Side-chain swaps in a minibinder for a DUF1934 protein

The target was a DUF1934 domain-containing protein from the Terrabacteria group, possibly just one domain of it, and the binder had 75 residues.

Target sequence: MKKQIQIHFSLGQINGSSTLFNVDGFVEEHVHFKRIIFVEPSDDNAKTVIDIYDDNRVIINRFGKIHTKMVYILNEETLATLKTDFGYEVSMSNYTHELRIESNLLAITYQTLSDKEQGGHHKLLITWEK

Starting binder sequence: MKIRDFNVRVTLRDGRIIRMKVRADTDSENIYEDITYVRKLALIMLGLFIDESQIEEFRIYDEDGNLLERTKYPQ

All structures and outcomes below came from a structural model and remain unverified by experiment.

The target site combined an exposed strand edge at G87 to S91, a largely nonpolar face including A80, L82, Y88, V90 and M92, and a loop from T112 to G120. The binder's second strand paired with that edge and reached the loop, while its first helix lay across the face. Each variant was built from, and compared with, the best design so far, called the working design. All swaps refer to binder positions.

1. The R19F/K21A double swap left predicted affinity about unchanged. On the binder's second strand, R19 had grazed target M92 and D115, whereas F19 grazed only M92. A21 kept the backbone hydrogen bond that K21 had made to target S91, suggesting that this bond did not need the lysine side chain. The starting sequence remained the working design.

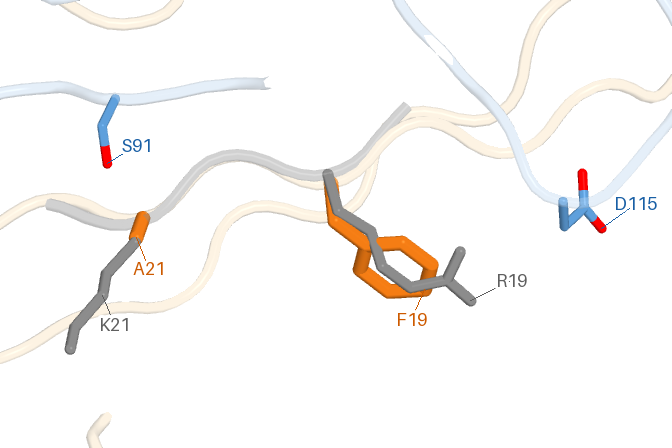
K21A and R19F are shown with target S91 and D115, with old side chains in gray, new ones in orange and target residues in blue. Throughout, dashed lines are the polar contacts of just the one model drawn; only those that persist from model to model count as bonds in the text.

2. For the M45K variant, predicted binding was far weaker than that of the working design. Helix residue M45 had rested on target A80, T81, L82, V90 and M92; with lysine, no reliable binding pose emerged. Burying a charge against this mostly nonpolar patch was probably too costly, and methionine stayed.

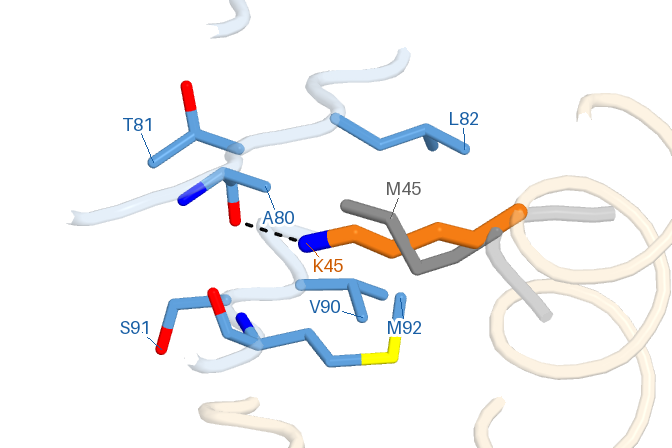
M45K is shown with target A80, T81, L82, V90 and M92.

3. Under F49H, computed affinity held roughly steady. In the binder helix, F49 had packed against target M70, A80, M92, N94 and Y110 to T112, with a backbone hydrogen bond to H122. Histidine kept that bond, packed on target M92 and H122, and added hydrogen bonds to T112 and, through its backbone, Q13. Polar contacts apparently made up for the lost packing, but the swap was not adopted.

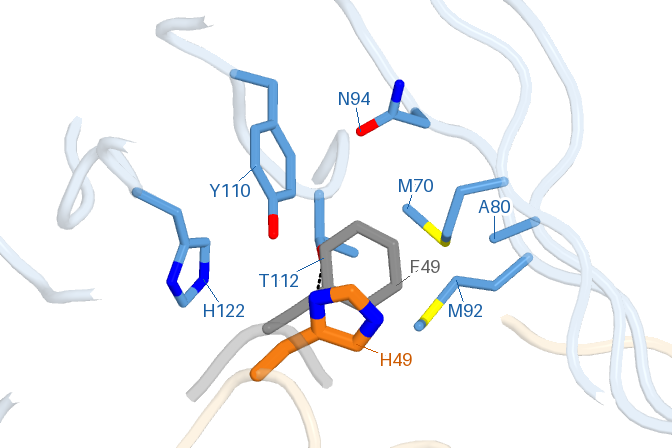
F49H is shown with target M70, A80, M92, N94, Y110, T112 and H122.

4. The I18F mutant was expected to bind less avidly than the working design. Strand residue I18 had packed on target M92 and T112, and the larger ring also reached L113 and S114. Binder R19 gained a salt bridge to target D115, and binder L46 packed on target M92, but binder I17 lost its hydrogen bonds and packing with D115. The ring may have pushed strand and loop out of alignment, so isoleucine was kept.

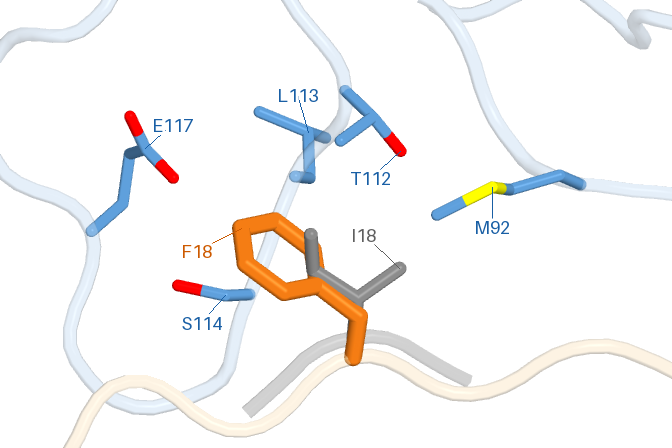
I18F is shown with target M92, T112, L113, S114 and E117.

5. In the Q54V variant, modelled recognition of the target about equalled that of the working design. Binder loop residue Q54 had only brushed target Q13, and valine made no lasting contact. Little seemed to depend on that touch, and glutamine remained.

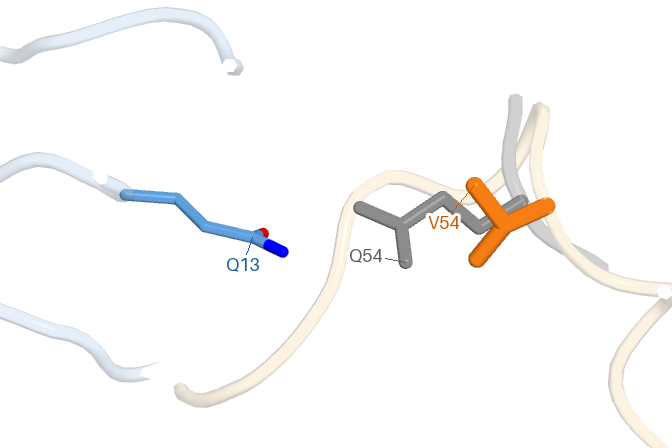
Q54V is shown with target Q13.

6. Together, R23W/D51F lowered predicted affinity sharply. On the binder strand, W23 kept arginine's backbone bond to target E89 and added packing on E89 and S91. In the binder loop, D51 had hydrogen-bonded to target S17, whereas F51 merely grazed Q13. Binder L41 gained contact with target V90, but binder I17 again lost its hold on target D115. Neither swap could be blamed individually, and both were dropped.

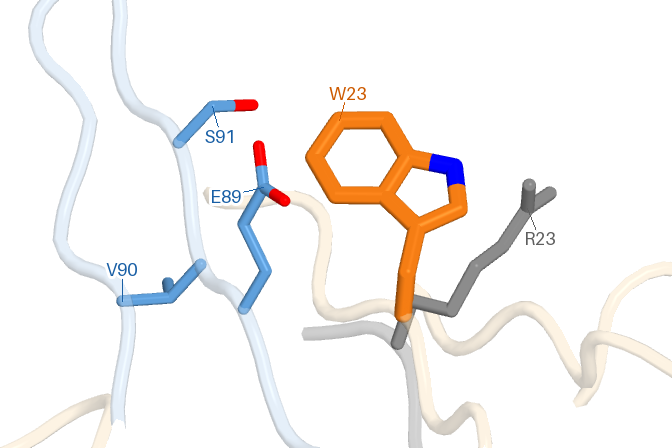
R23W is shown with target E89, V90 and S91.

7. Binding of the E33A/L46V variant was predicted to be on par with that of the working design. In the binder helix, E33 had lightly touched target Y88, and alanine lost that contact. V46 skimmed target M92 much as leucine had. Both positions appeared peripheral to the interface, and neither swap was retained.

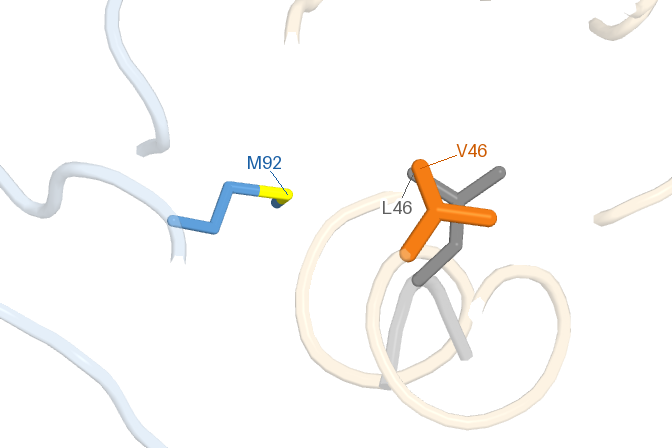
L46V is shown with target M92.

8. Under M45R, computed affinity fell steeply. Where the binder's methionine had covered the patch around target L82, V90 and M92, arginine left the model unable to place the binder with confidence. As with lysine, a long side chain seemed no substitute for a nonpolar one when it ended in a charge. The swap was discarded.

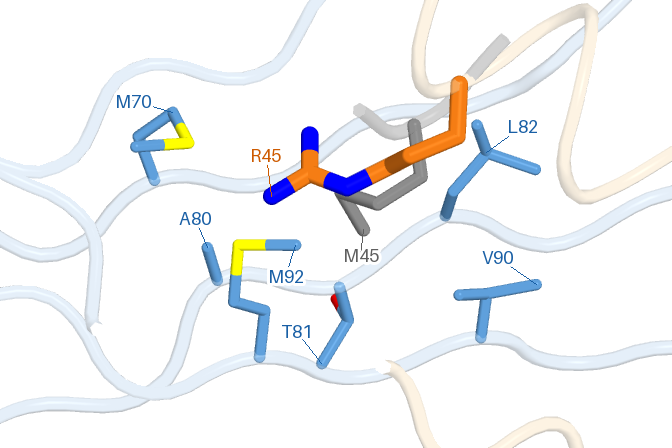
M45R is shown with target M70, A80, T81, L82, V90 and M92.

9. The M20Q mutant was expected to bind more avidly than the working design. On the binder strand, glutamine packed against target V90 and M92, just as methionine had. Glutamine offers similar reach with a polar tip, but the unchanged contacts did not explain the gain. This variant became the working design.

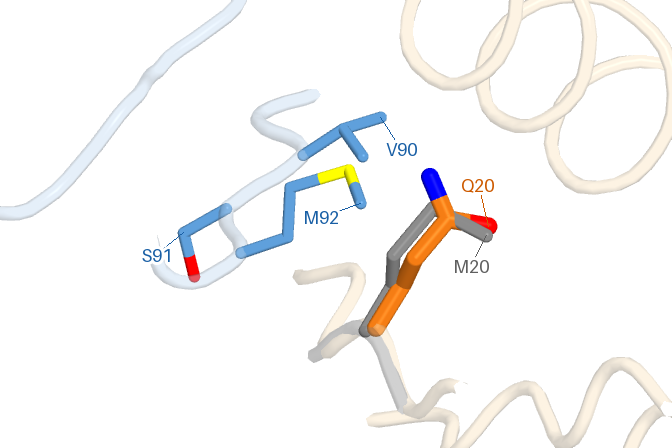
M20Q is shown with target V90, S91 and M92.

10. In the L41Y/M45L variant, predicted recognition was far poorer than in the working design. Binder L41 had packed on target L82, T84 and Y88, and M45, a helical turn away, also touched L82. With both replaced, no dependable pose was found. Two altered shapes on one helix face may have disturbed its seating, though their effects could not be separated here. The pair was rejected.

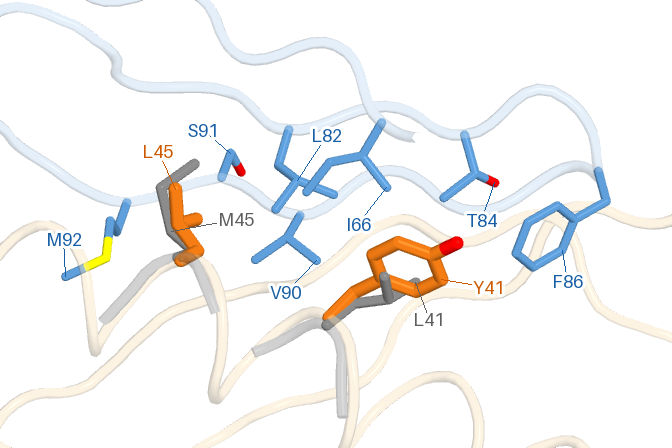
M45L and L41Y are laid onto the earlier design's pose, with target I66, L82, T84, F86, V90 and M92.

11. The R16D swap greatly lowered predicted affinity. On the binder's second strand, R16 had packed on target S114 and Q118 and hydrogen-bonded to the backbone of G119. Aspartate yielded no convincing pose. It is short, cannot donate that bond and would bring negative charge near target D115, any of which might have mattered. Arginine stayed.

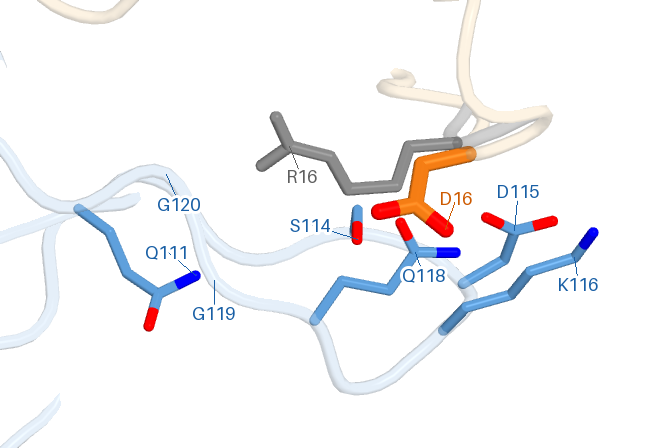
R16D is laid onto the earlier design's pose, with target S114, D115, K116, Q118 and G119.

12. For the D25V variant, computed binding was much weaker than that of the working design. D25 had ended the binder strand with a backbone hydrogen bond to target G87, and with valine the pose became uncertain. A backbone contact alone did not explain this, although aspartate often stabilizes the turn out of a strand and may have done so here. It was retained.

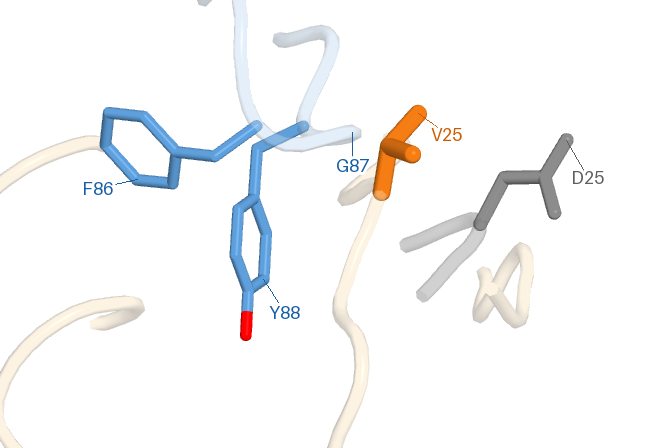
D25V is laid onto the earlier design's pose, with target F86, G87 and Y88.

13. Under M45L/I50V, predicted affinity went up. Leucine kept all of methionine's packing partners and added target S91. In the following binder loop, I50 had grazed target H122, and valine grazed Q13 as well. Binder D34 also gained packing on target Y88, and binder L48 on target M70, suggesting a better-seated helix. The credit belonged to the pair, and both swaps joined M20Q in the working design.

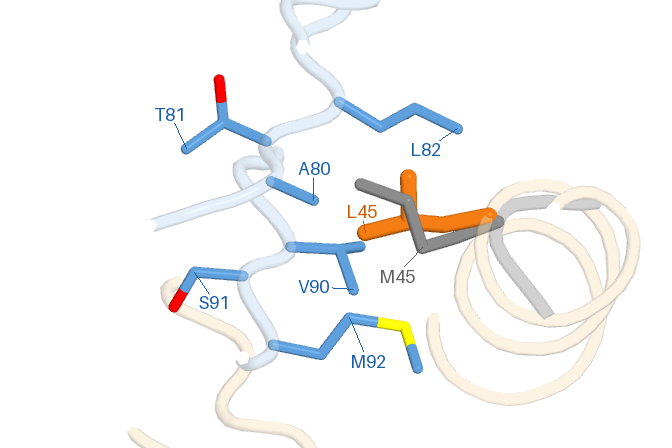
M45L is shown with target A80, T81, L82, V90, S91 and M92.

14. The A24I/V50S mutant was expected to bind far less avidly than the working design. Binder strand residue A24 had packed on target Y88, while loop residue V50 had made only glancing contact with target Q13 and H122. The variant had no trustworthy pose. Isoleucine may have crowded Y88, or serine may have loosened the binder loop; neither was tested alone or kept.

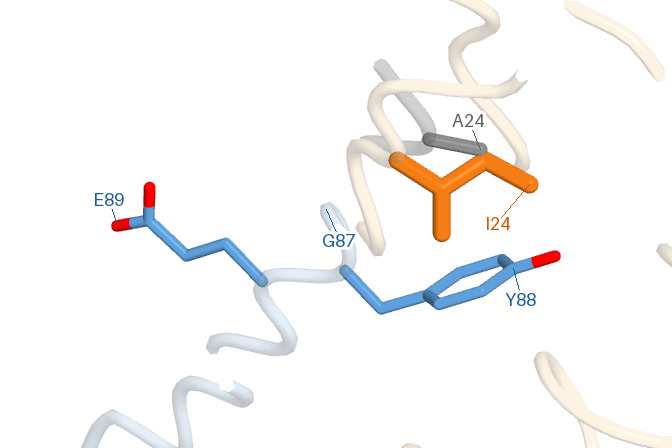
A24I is laid onto the earlier design's pose, with target G87, Y88 and E89.

15. In the L46I variant, modelled recognition was far poorer than in the working design. Helix residue L46 had only skimmed target M92, yet isoleucine left the binder without a reliable placement. The contacts did not explain this. Nor did branching near the backbone suffice as a reason, since valine had been tolerated in variant 7, albeit in a different background. Leucine remained.

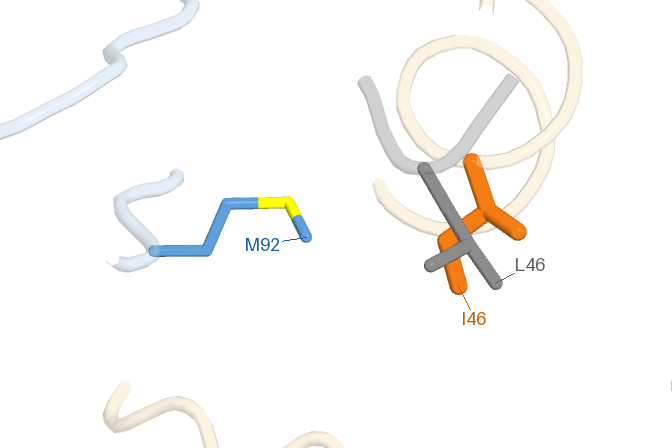
L46I is shown with target M92, laid onto the earlier design's pose.

16. On its own, L41Y left predicted affinity about the same. In the binder helix, tyrosine kept leucine's contacts with target L82, T84 and Y88 and extended to I66 and F86, with no clear benefit. This sequence differed from variant 10 only by I50V, so tolerance of Y41 alongside L45 apparently depended on position 50. The working design kept L41.

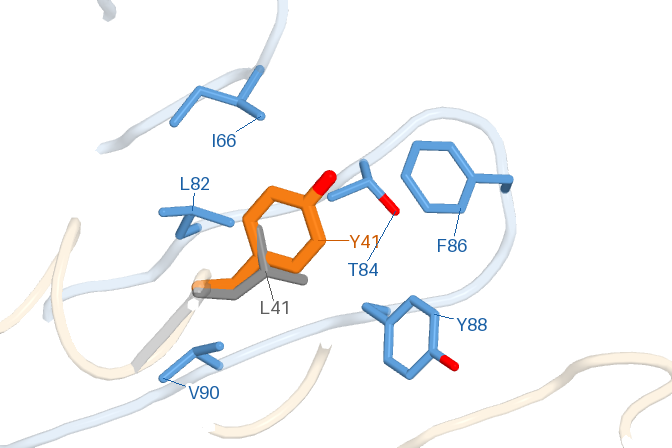
L41Y is shown with target I66, L82, T84, F86, Y88 and V90.

17. Binding of the R16K/L45M variant was predicted to be weaker than that of the working design. In the working design, strand residue R16 packed on target S114 and G119; lysine kept the S114 contact and hydrogen-bonded to the G119 backbone. Restoring methionine to the helix lost the contact with target S91, while binder L48 gained one with target T68. The decline was consistent with a preference for L45, but K16 could also have contributed. Neither swap was adopted.

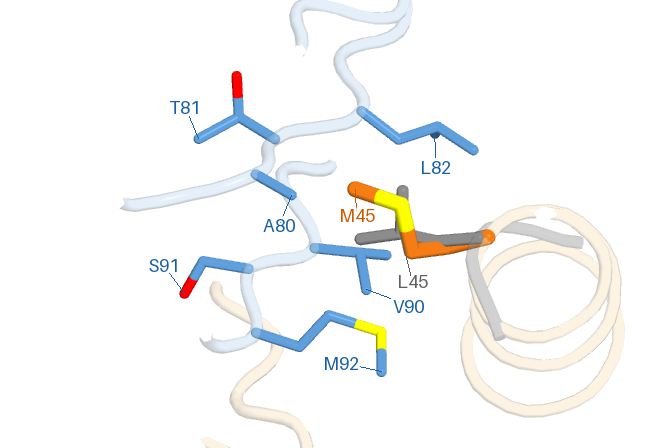
L45M is shown with target A80, T81, L82, V90, S91 and M92.

18. Under R23S, computed affinity dropped sharply. Serine preserved the binder strand's backbone bond to target E89, but farther along, binder R16 lost its packing on target G119, and binder I17 lost its backbone pairing and packing with target D115. The D115 contacts had also vanished in the variant carrying W23. Arginine may have steadied the whole strand, perhaps by attraction to target E89, although no such salt bridge was seen. It was kept.

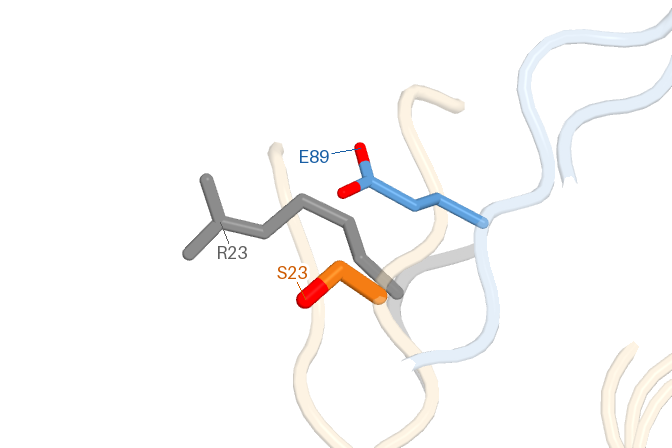
R23S is shown with target E89.

19. The I44M/D51Y mutant was expected to bind much less avidly than the working design. Helix residue I44 had packed on target I66 and L82, and loop residue D51 had lightly touched target Q13, G16 and S17. No credible pose survived the double swap, which was rejected. Both variants with an aromatic residue at 51 fared badly, hinting at a poor fit there, but each carried a second change.

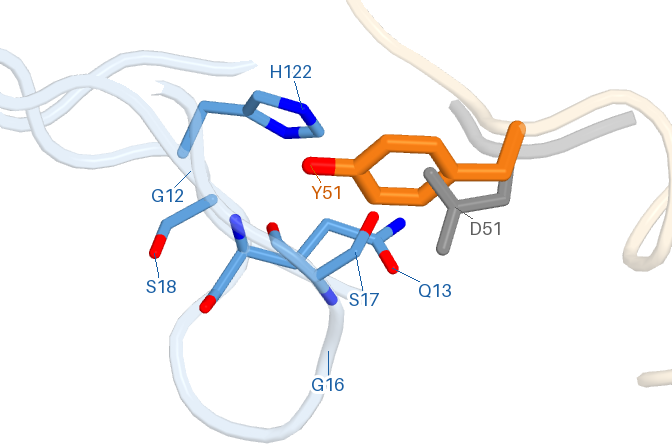
D51Y is laid onto the earlier design's pose, with target G12, Q13, G16, S17, S18 and H122.

The best design overall was variant 13, carrying M20Q/M45L/I50V. It had a confidently modelled interface and was predicted to bind far better than the starting design.

Final binder sequence: MKIRDFNVRVTLRDGRIIRQKVRADTDSENIYEDITYVRKLALILLGLFVDESQIEEFRIYDEDGNLLERTKYPQ

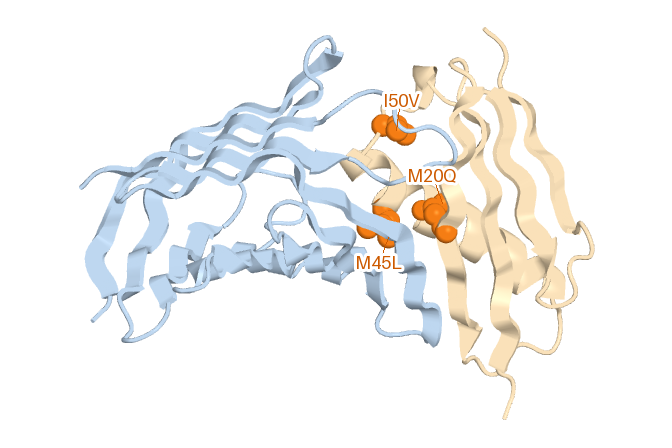
The final complex is shown with the target in pale blue, the binder in pale orange and side chains that differ from the start as orange spheres.

Against this target, the predictions favored a binder strand anchored along its length, with the backbones of positions 21, 23 and 25 bonded to target S91, E89 and G87, and that of I17 to target D115. Every variant that lost the D115 anchor fared worse, even when it gained contacts elsewhere. The preferred strand side chains were arginine at 16 and 23, isoleucine at 18, glutamine at 20 and aspartate at 25, with a small alanine retained at 24 against target Y88.

On the binder helix, the predictions favored nonpolar side chains at 41, 44 and 45 over the face around target L82, with D34 and Y37 against target Y88. Position 45 did best as leucine, accompanied by valine at 50, while 49 accepted either phenylalanine or histidine. The swaps to avoid were a positive charge at 45, aspartate at 16, phenylalanine at 18, serine at 23, valine at 25 and isoleucine at 46, and less certainly, extra bulk at 24 or an aromatic ring at 51.